Client: How does a nanobody grip a site that mixes charged, polar and greasy side chains across helices and loops?

Consultant: It has to cover the greasy ones while replacing the water that polar groups lose. Here the target is carboxymuconolactone decarboxylase. Every binding effect is a computed estimate, as is every structure, and would need confirming by experiment.

Client: The target sequence is: MEKDRYERGRSLLMDINANNAEKLVESLKDVAPDMHRYVFEFAYGDIYSRPGLDVKTRELATVAALTAMGHLPQLKSHIDAALNTGWTKEEIVEVIMQMAVYAGFPAALNALSAADEVFKRRQ

The starting nanobody is: QVQLQESGGGLVQAGGSLRLSCAASGNTNNIFRMGWYRQAPGKEREFVAGIGFRRTDYADSVKGRFTISRDNAKNTVYLQMNSLKPEDTAVYYCAALNYSGDVLYWGQGTQVTVSS

Modelled complex:
Amino acid sequence: MEKDRYERGRSLLMDINANNAEKLVESLKDVAPDMHRYVFEFAYGDIYSRPGLDVKTRELATVAALTAMGHLPQLKSHIDAALNTGWTKEEIVEVIMQMAVYAGFPAALNALSAADEVFKRRQ
Amino acid sequence: QVQLQESGGGLVQAGGSLRLSCAASGNTNNIFRMGWYRQAPGKEREFVAGIGFRRTDYADSVKGRFTISRDNAKNTVYLQMNSLKPEDTAVYYCAALNYSGDVLYWGQGTQVTVSS
């Protein structure tokens, strides 16, 4: 029997970023207890689970997008996931630096600072 | 399509060790987990160990004795089998799975025989 989209997305996220999956649920349990469900179902169960692109590559694209948009808390979470799926620290830095071309130096510099926090925490 | 190639099986005395390898080739975009199953004569194929990018799972009968690991760069999974028992005798199959839990691809199997 095929797992439903909630369980598929939860399983994927637990595999690549369990601590952040747990934090998402806990942090919203009082204010929006169902919100994590849409993240598990749509982002991970529906989009990330599509076979047209592998999860490792999707994580690097996500790091690029979040760098450009300046969503630093989510960027830190996805840098963790990028490392967990096999990107090196050096490769992640290269992608963040590349975003200065498109989103400017303030976005890239903020993102480099966020990446450094993640790298130091994982030492 | 994906091809799974096992290696490392053989004959070993009880208490000994073996290391199985499984290399995946082809288009692996929809493979998120890999694992090992085994089938002893006259029995159903049973789960042994599985690994995603980070999470591992083991059958209770092998916990503490077997270790699954993965080389993310090579799409290769390994099963280190220590403290082998005659009851571990089986054909060991590599499997590739999606996150829905379906086995998408099976290897051909490799025989592990543990003699007393």

Consultant: Numbering is sequential along each chain, with no antibody scheme. Mutations are all in the binder, and each round is compared with the reference, the best design so far.

Client: What does F53Y+R54T do in CDR2?

Consultant: It is expected to give a stronger binder and becomes the reference. Like the phenylalanine, Tyr53 lies against target Asp15, Ile16, Val55 and Thr85. Thr54 keeps the backbone hydrogen bond to Asp15 and adds one to that residue's main chain. This may help, though neither mutation is isolated.

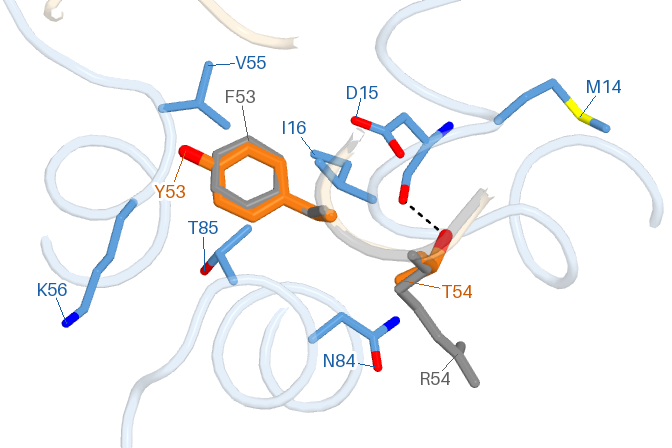
F53Y+R54T near target Asp15, Ile16 and Thr85, with old side chains gray, new ones orange and target residues blue. In every panel, a dashed line is a polar contact in that particular model; some don't hold up in repeat predictions, and the text doesn't count them.

Client: And Y53R+Y99L?

Consultant: A far weaker binder is expected, with no reliable placement on the target. Binder Tyr53 loses its ring, as does CDR3's Tyr99, which touches target Arg8 and Leu12. Either loss could be responsible.

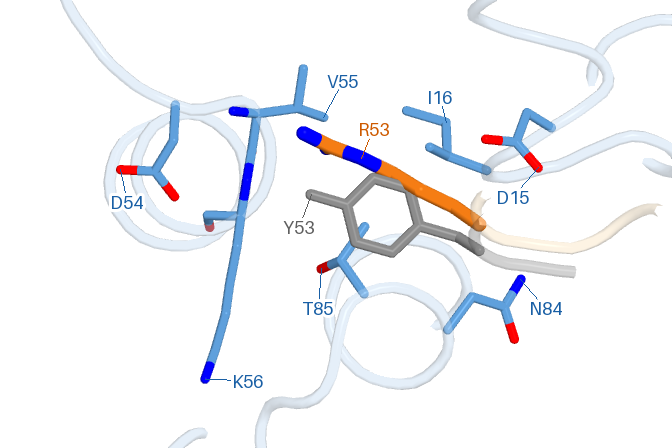
Y53R near target Asp15, Ile16 and Val55.

Client: How about Y53N+R55L?

Consultant: This too is expected to bind much more weakly, and its position is uncertain. Asparagine probably covers less than the ring does, while leucine replaces binder Arg55 beside target Met14 and Asp15.

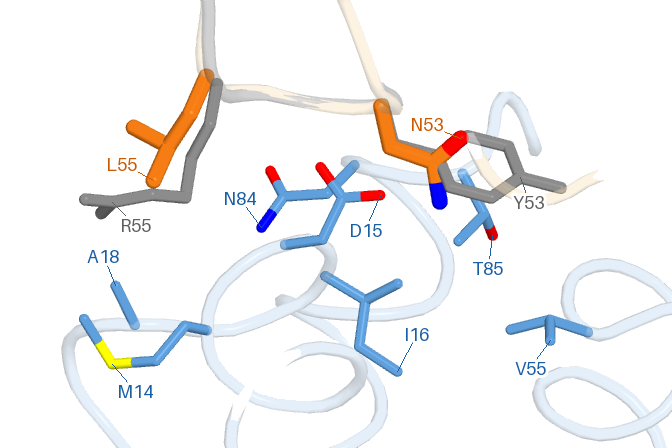
Y53N+R55L near target Met14, Asp15 and Ile16.

Client: What comes of T54I+Y99H?

Consultant: Expected binding falls sharply, without a trustworthy pose. Isoleucine removes binder Thr54's hydroxyl beside target Asp15, and histidine shrinks the ring by target Leu12. Their effects can't be separated.

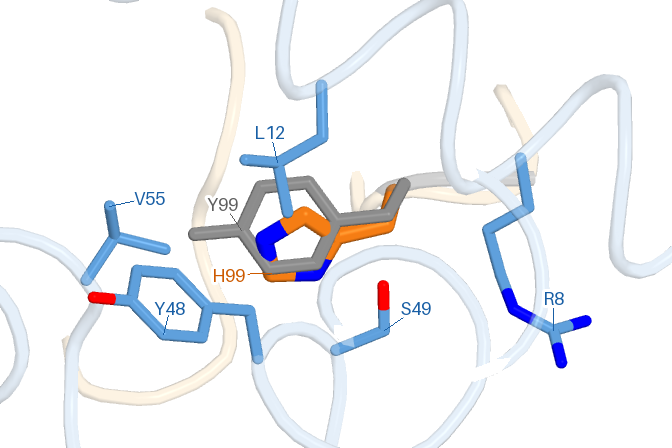
Y99H near target Arg8, Leu12 and Ser49.

Client: Y53N+D102E?

Consultant: The pair is expected to make a far weaker binder, with no dependable pose. Binder Asp102 has no lasting target contact, so suspicion falls on losing Tyr53.

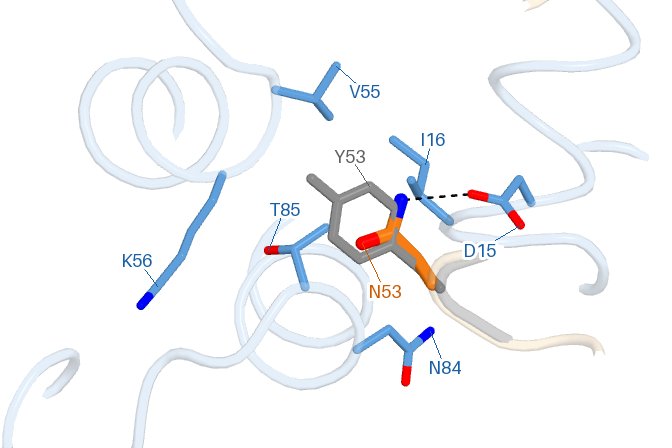
Y53N near target Ile16, Val55 and Thr85.

Client: What about N30M+R33Y+G52N+Y99V, across all three loops?

Consultant: Binding is expected to be much weaker, and the placement is unclear. Binder Asn30 rests on target Pro51, while Arg33 and Gly52 only graze target Asp15. Crowding there is plausible, as is missing the ring at 99.

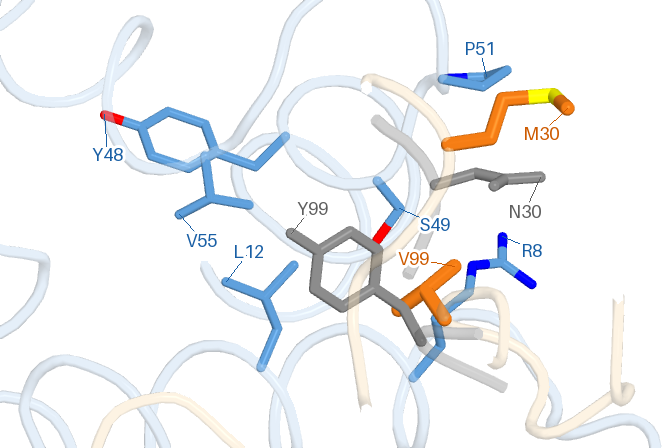
Y99V and N30M near target Leu12 and Pro51.

Client: And N30R+F32V+G52F+Y99E?

Consultant: Again we expect a far weaker binder that finds no convincing pose. Two binder rings disappear and a bulky one replaces Gly52 near target Asp15. No single cause stands out.

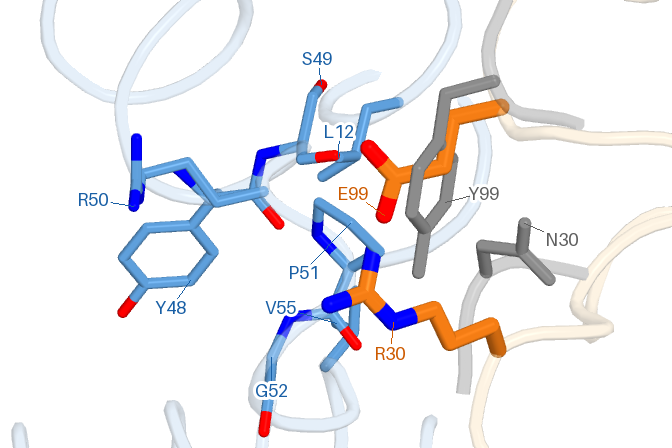
Y99E and N30R near target Leu12, Ser49 and Pro51.

Client: How does N30A+Y99F fare?

Consultant: Expected binding is about the same, so the reference stays. Ala30 still meets target Pro51. Phe99 keeps target Arg8 and Leu12 and adds Ser49 and Val55, while binder Phe32 settles against target Leu12 and Asp15. The hydroxyl at 99 seems dispensable.

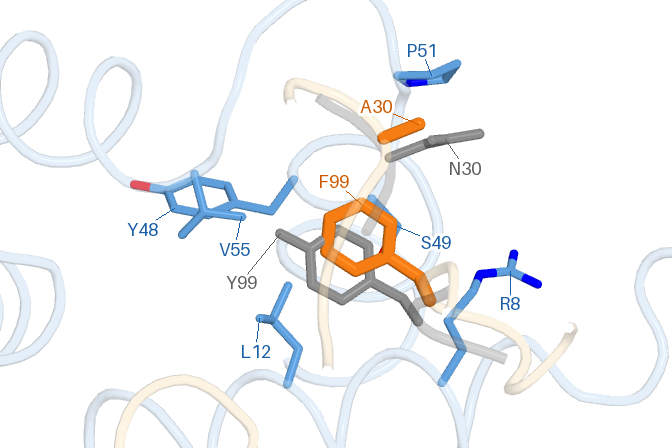
Y99F+N30A near target Leu12, Ser49 and Pro51.

Client: What does G52S+Y53Q give?

Consultant: A much weaker binder is expected, with no credible pose. Glutamine may poorly replace a ring against target Ile16 and Val55, and serine adds bulk near target Asp15.

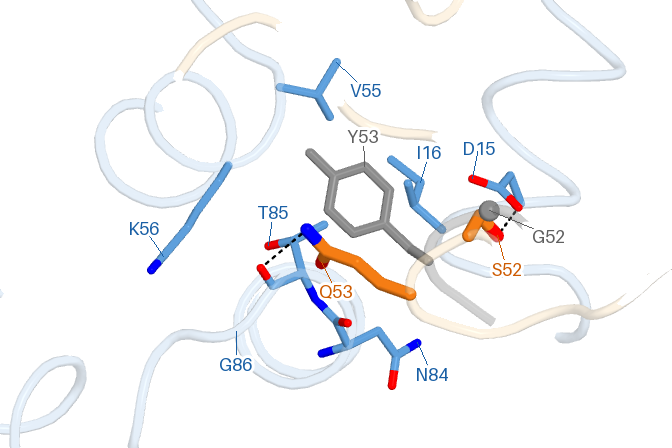
Y53Q+G52S near target Asp15, Ile16 and Val55.

Client: R55K+Y99F?

Consultant: It is expected to bind about as well as the reference, which stands. Lys55 gives up target Met14 but makes a backbone hydrogen bond to Asp15, and Phe99 again reaches target Ser49 and Val55. Both swaps largely preserve the chemistry.

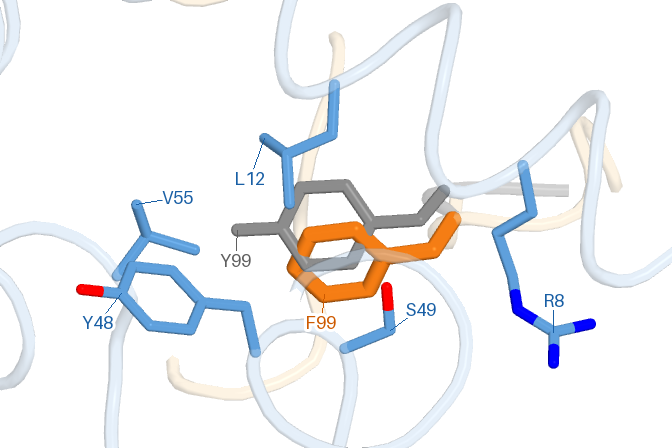
Y99F near target Arg8, Leu12 and Val55.

Client: What about the added positive charge of N29R+D102R?

Consultant: Expected strength hardly moves, and neither is kept. Like the asparagine, Arg29 only brushes the target loop from Pro51 to Asp54, and Arg102 makes no stable contact. Neither charge appears to find a firm partner.

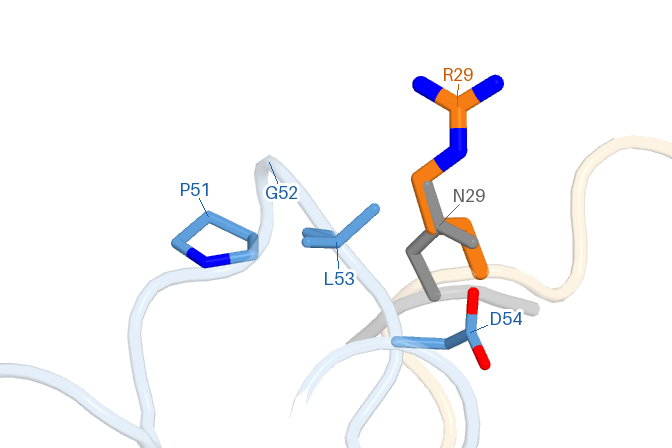
N29R near target Pro51, Leu53 and Asp54.

Client: And R55T+Y99H?

Consultant: This is expected to be a weaker binder. Thr55 leaves target Met14 but hydrogen-bonds to Asp15 through backbone and side chain. His99 touches target Arg8 and Ser49 but loses Leu12, which binder Phe32 now contacts. That trade may cost something in this setting.

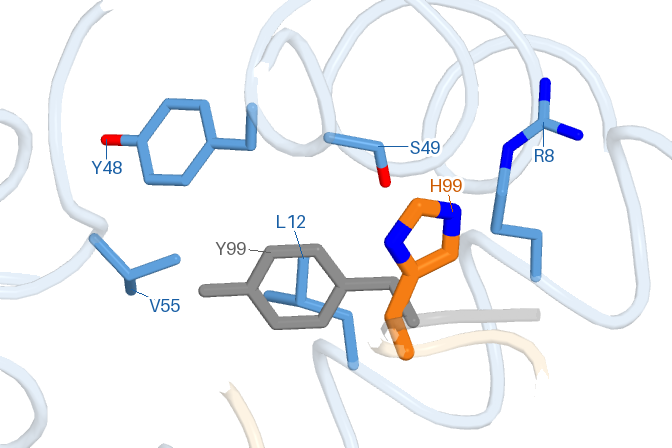
Y99H near target Arg8, Leu12 and Ser49.

Client: How does N30T+Y53S turn out?

Consultant: It is expected to be far weaker, and can't be placed reliably. Threonine is a modest change by target Pro51, so the likelier cause is serine leaving target Ile16 and Val55 uncovered.

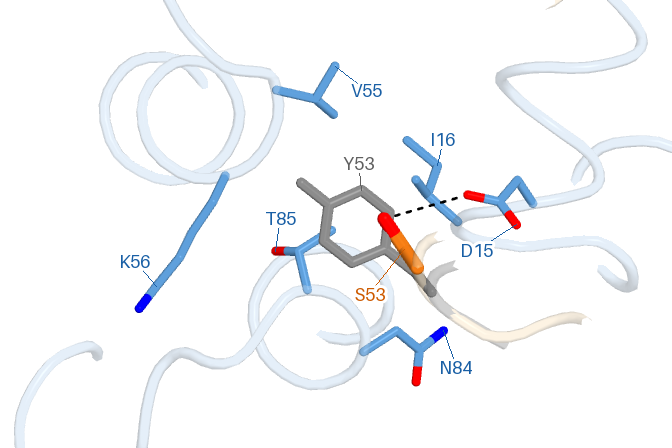
Y53S near target Ile16, Val55 and Thr85.

Client: R55T+T56P?

Consultant: We expect a stronger binder, and it becomes the reference. Thr55 again trades packing on target Met14 for hydrogen bonds to Asp15. Pro56 has no steady contact but may stiffen CDR2. Binder Phe32 gains target Leu12 and Asp15, and framework Asn72 bonds to target Asn84's backbone. Since Thr55 also appears in the weaker pair with His99, its partner evidently matters.

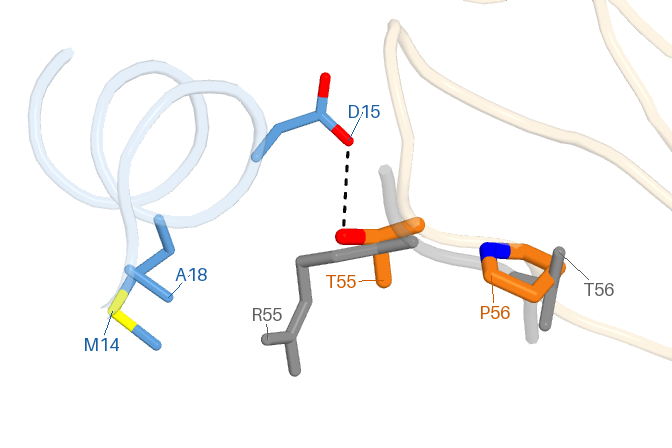
R55T+T56P near target Met14 and Asp15.

Client: What happens with N30S+F32Y+Y99H+S100N?

Consultant: The result is expected to be a far stronger binder and is the new reference. Ser30 adds a backbone-to-backbone hydrogen bond with target Pro51. Tyr32 keeps the ring's packing and hydrogen-bonds to target Asp15. Asn100 bonds to target Arg8, which serine only skimmed. His99 retains target Arg8, Leu12 and Ser49 but drops Val55. Elsewhere, binder Tyr53 bonds to target Lys56's backbone, and binder Thr54 leaves target Asn84. The new bonds plausibly add up, but no mutation earns the credit alone.

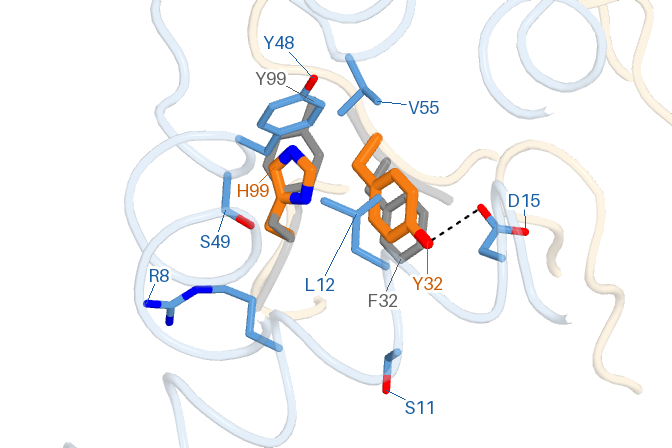
Y99H and F32Y near target Arg8, Leu12 and Asp15.

Client: And N29L+Y32K?

Consultant: Expected binding is much weaker, and the pose shifts. Leu29 touches target Asp54, losing asparagine's hold on Leu53 and its bond to Gly52's backbone. Lys32 keeps none of tyrosine's contacts with target Leu12 and Asp15, despite a charge that might suit the aspartate. Binder Ser30 also comes off target Pro51.

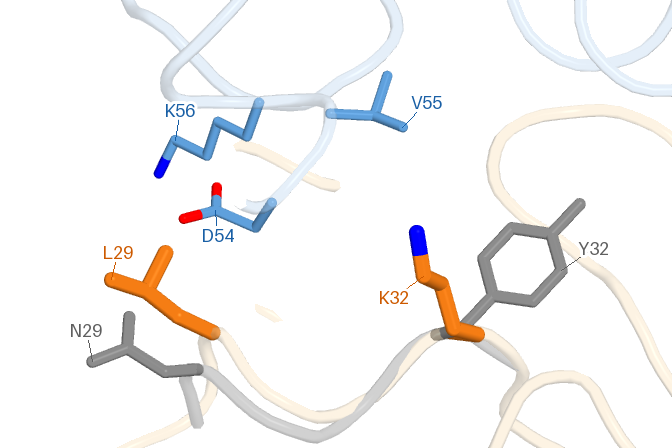
N29L+Y32K with target Asp54, Val55 and Lys56.

Client: T28I+G52F?

Consultant: A far weaker binder is expected, with no well-defined pose, so the reference holds. Binder Thr28 scarcely reaches target Asp54. More probably, phenylalanine finds no room where binder Gly52 sits by target Asp15.

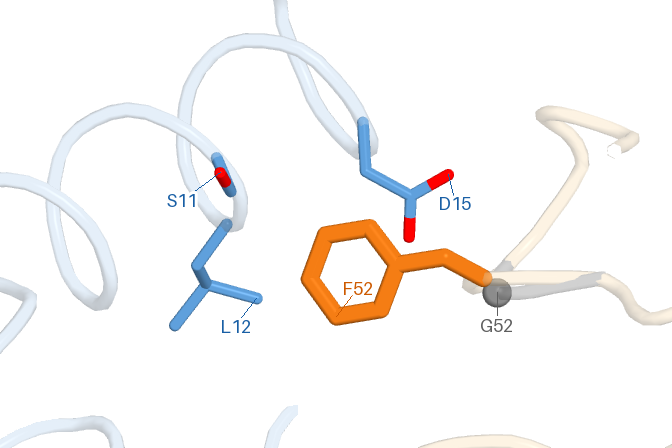
G52F near target Ser11, Leu12 and Asp15.

Client: Which design is best overall?

Consultant: The one carrying N30S+F32Y+F53Y+R54T+R55T+T56P+Y99H+S100N. It is expected to be a far stronger binder than the start, and its interface is confidently predicted.

Its sequence is: QVQLQESGGGLVQAGGSLRLSCAASGNTNSIYRMGWYRQAPGKEREFVAGIGYTTPDYADSVKGRFTISRDNAKNTVYLQMNSLKPEDTAVYYCAALNHNGDVLYWGQGTQVTVSS

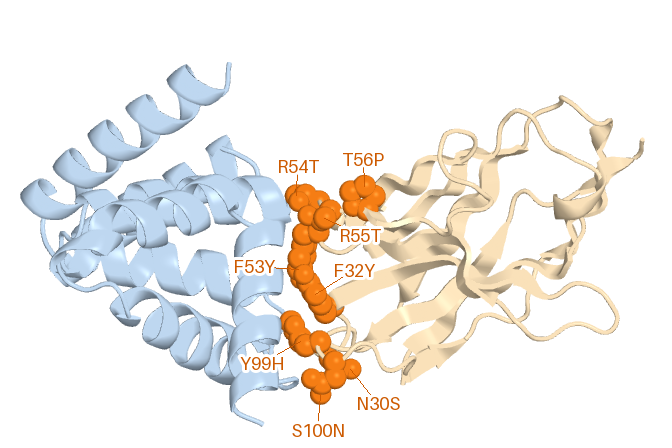
The final complex, with the target pale blue, the binder pale orange and side chains that differ from the start as orange spheres.

Client: So what does this target want?

Consultant: The predictions favor surrounding target Asp15 with hydrogen bonds, from the binder's CDR2 backbone and the hydroxyls of Tyr32, Thr54 and Thr55. They favor an aromatic ring at binder 53, against target Ile16, Val55 and Thr85, and rings at binder 32 and 99, against target Leu12. Tyrosine and phenylalanine both serve at 99, while histidine depends on its company. At the edges, small polar side chains suit: binder Asn29 and Ser30 on the target's Pro51 loop, Asn100 on target Arg8, and Asn72 on target Asn84.

Avoid enlarging binder Gly52 or removing the rings at 32, 53 and 99. Every such variant is expected to be a far weaker binder, although each carries other mutations too.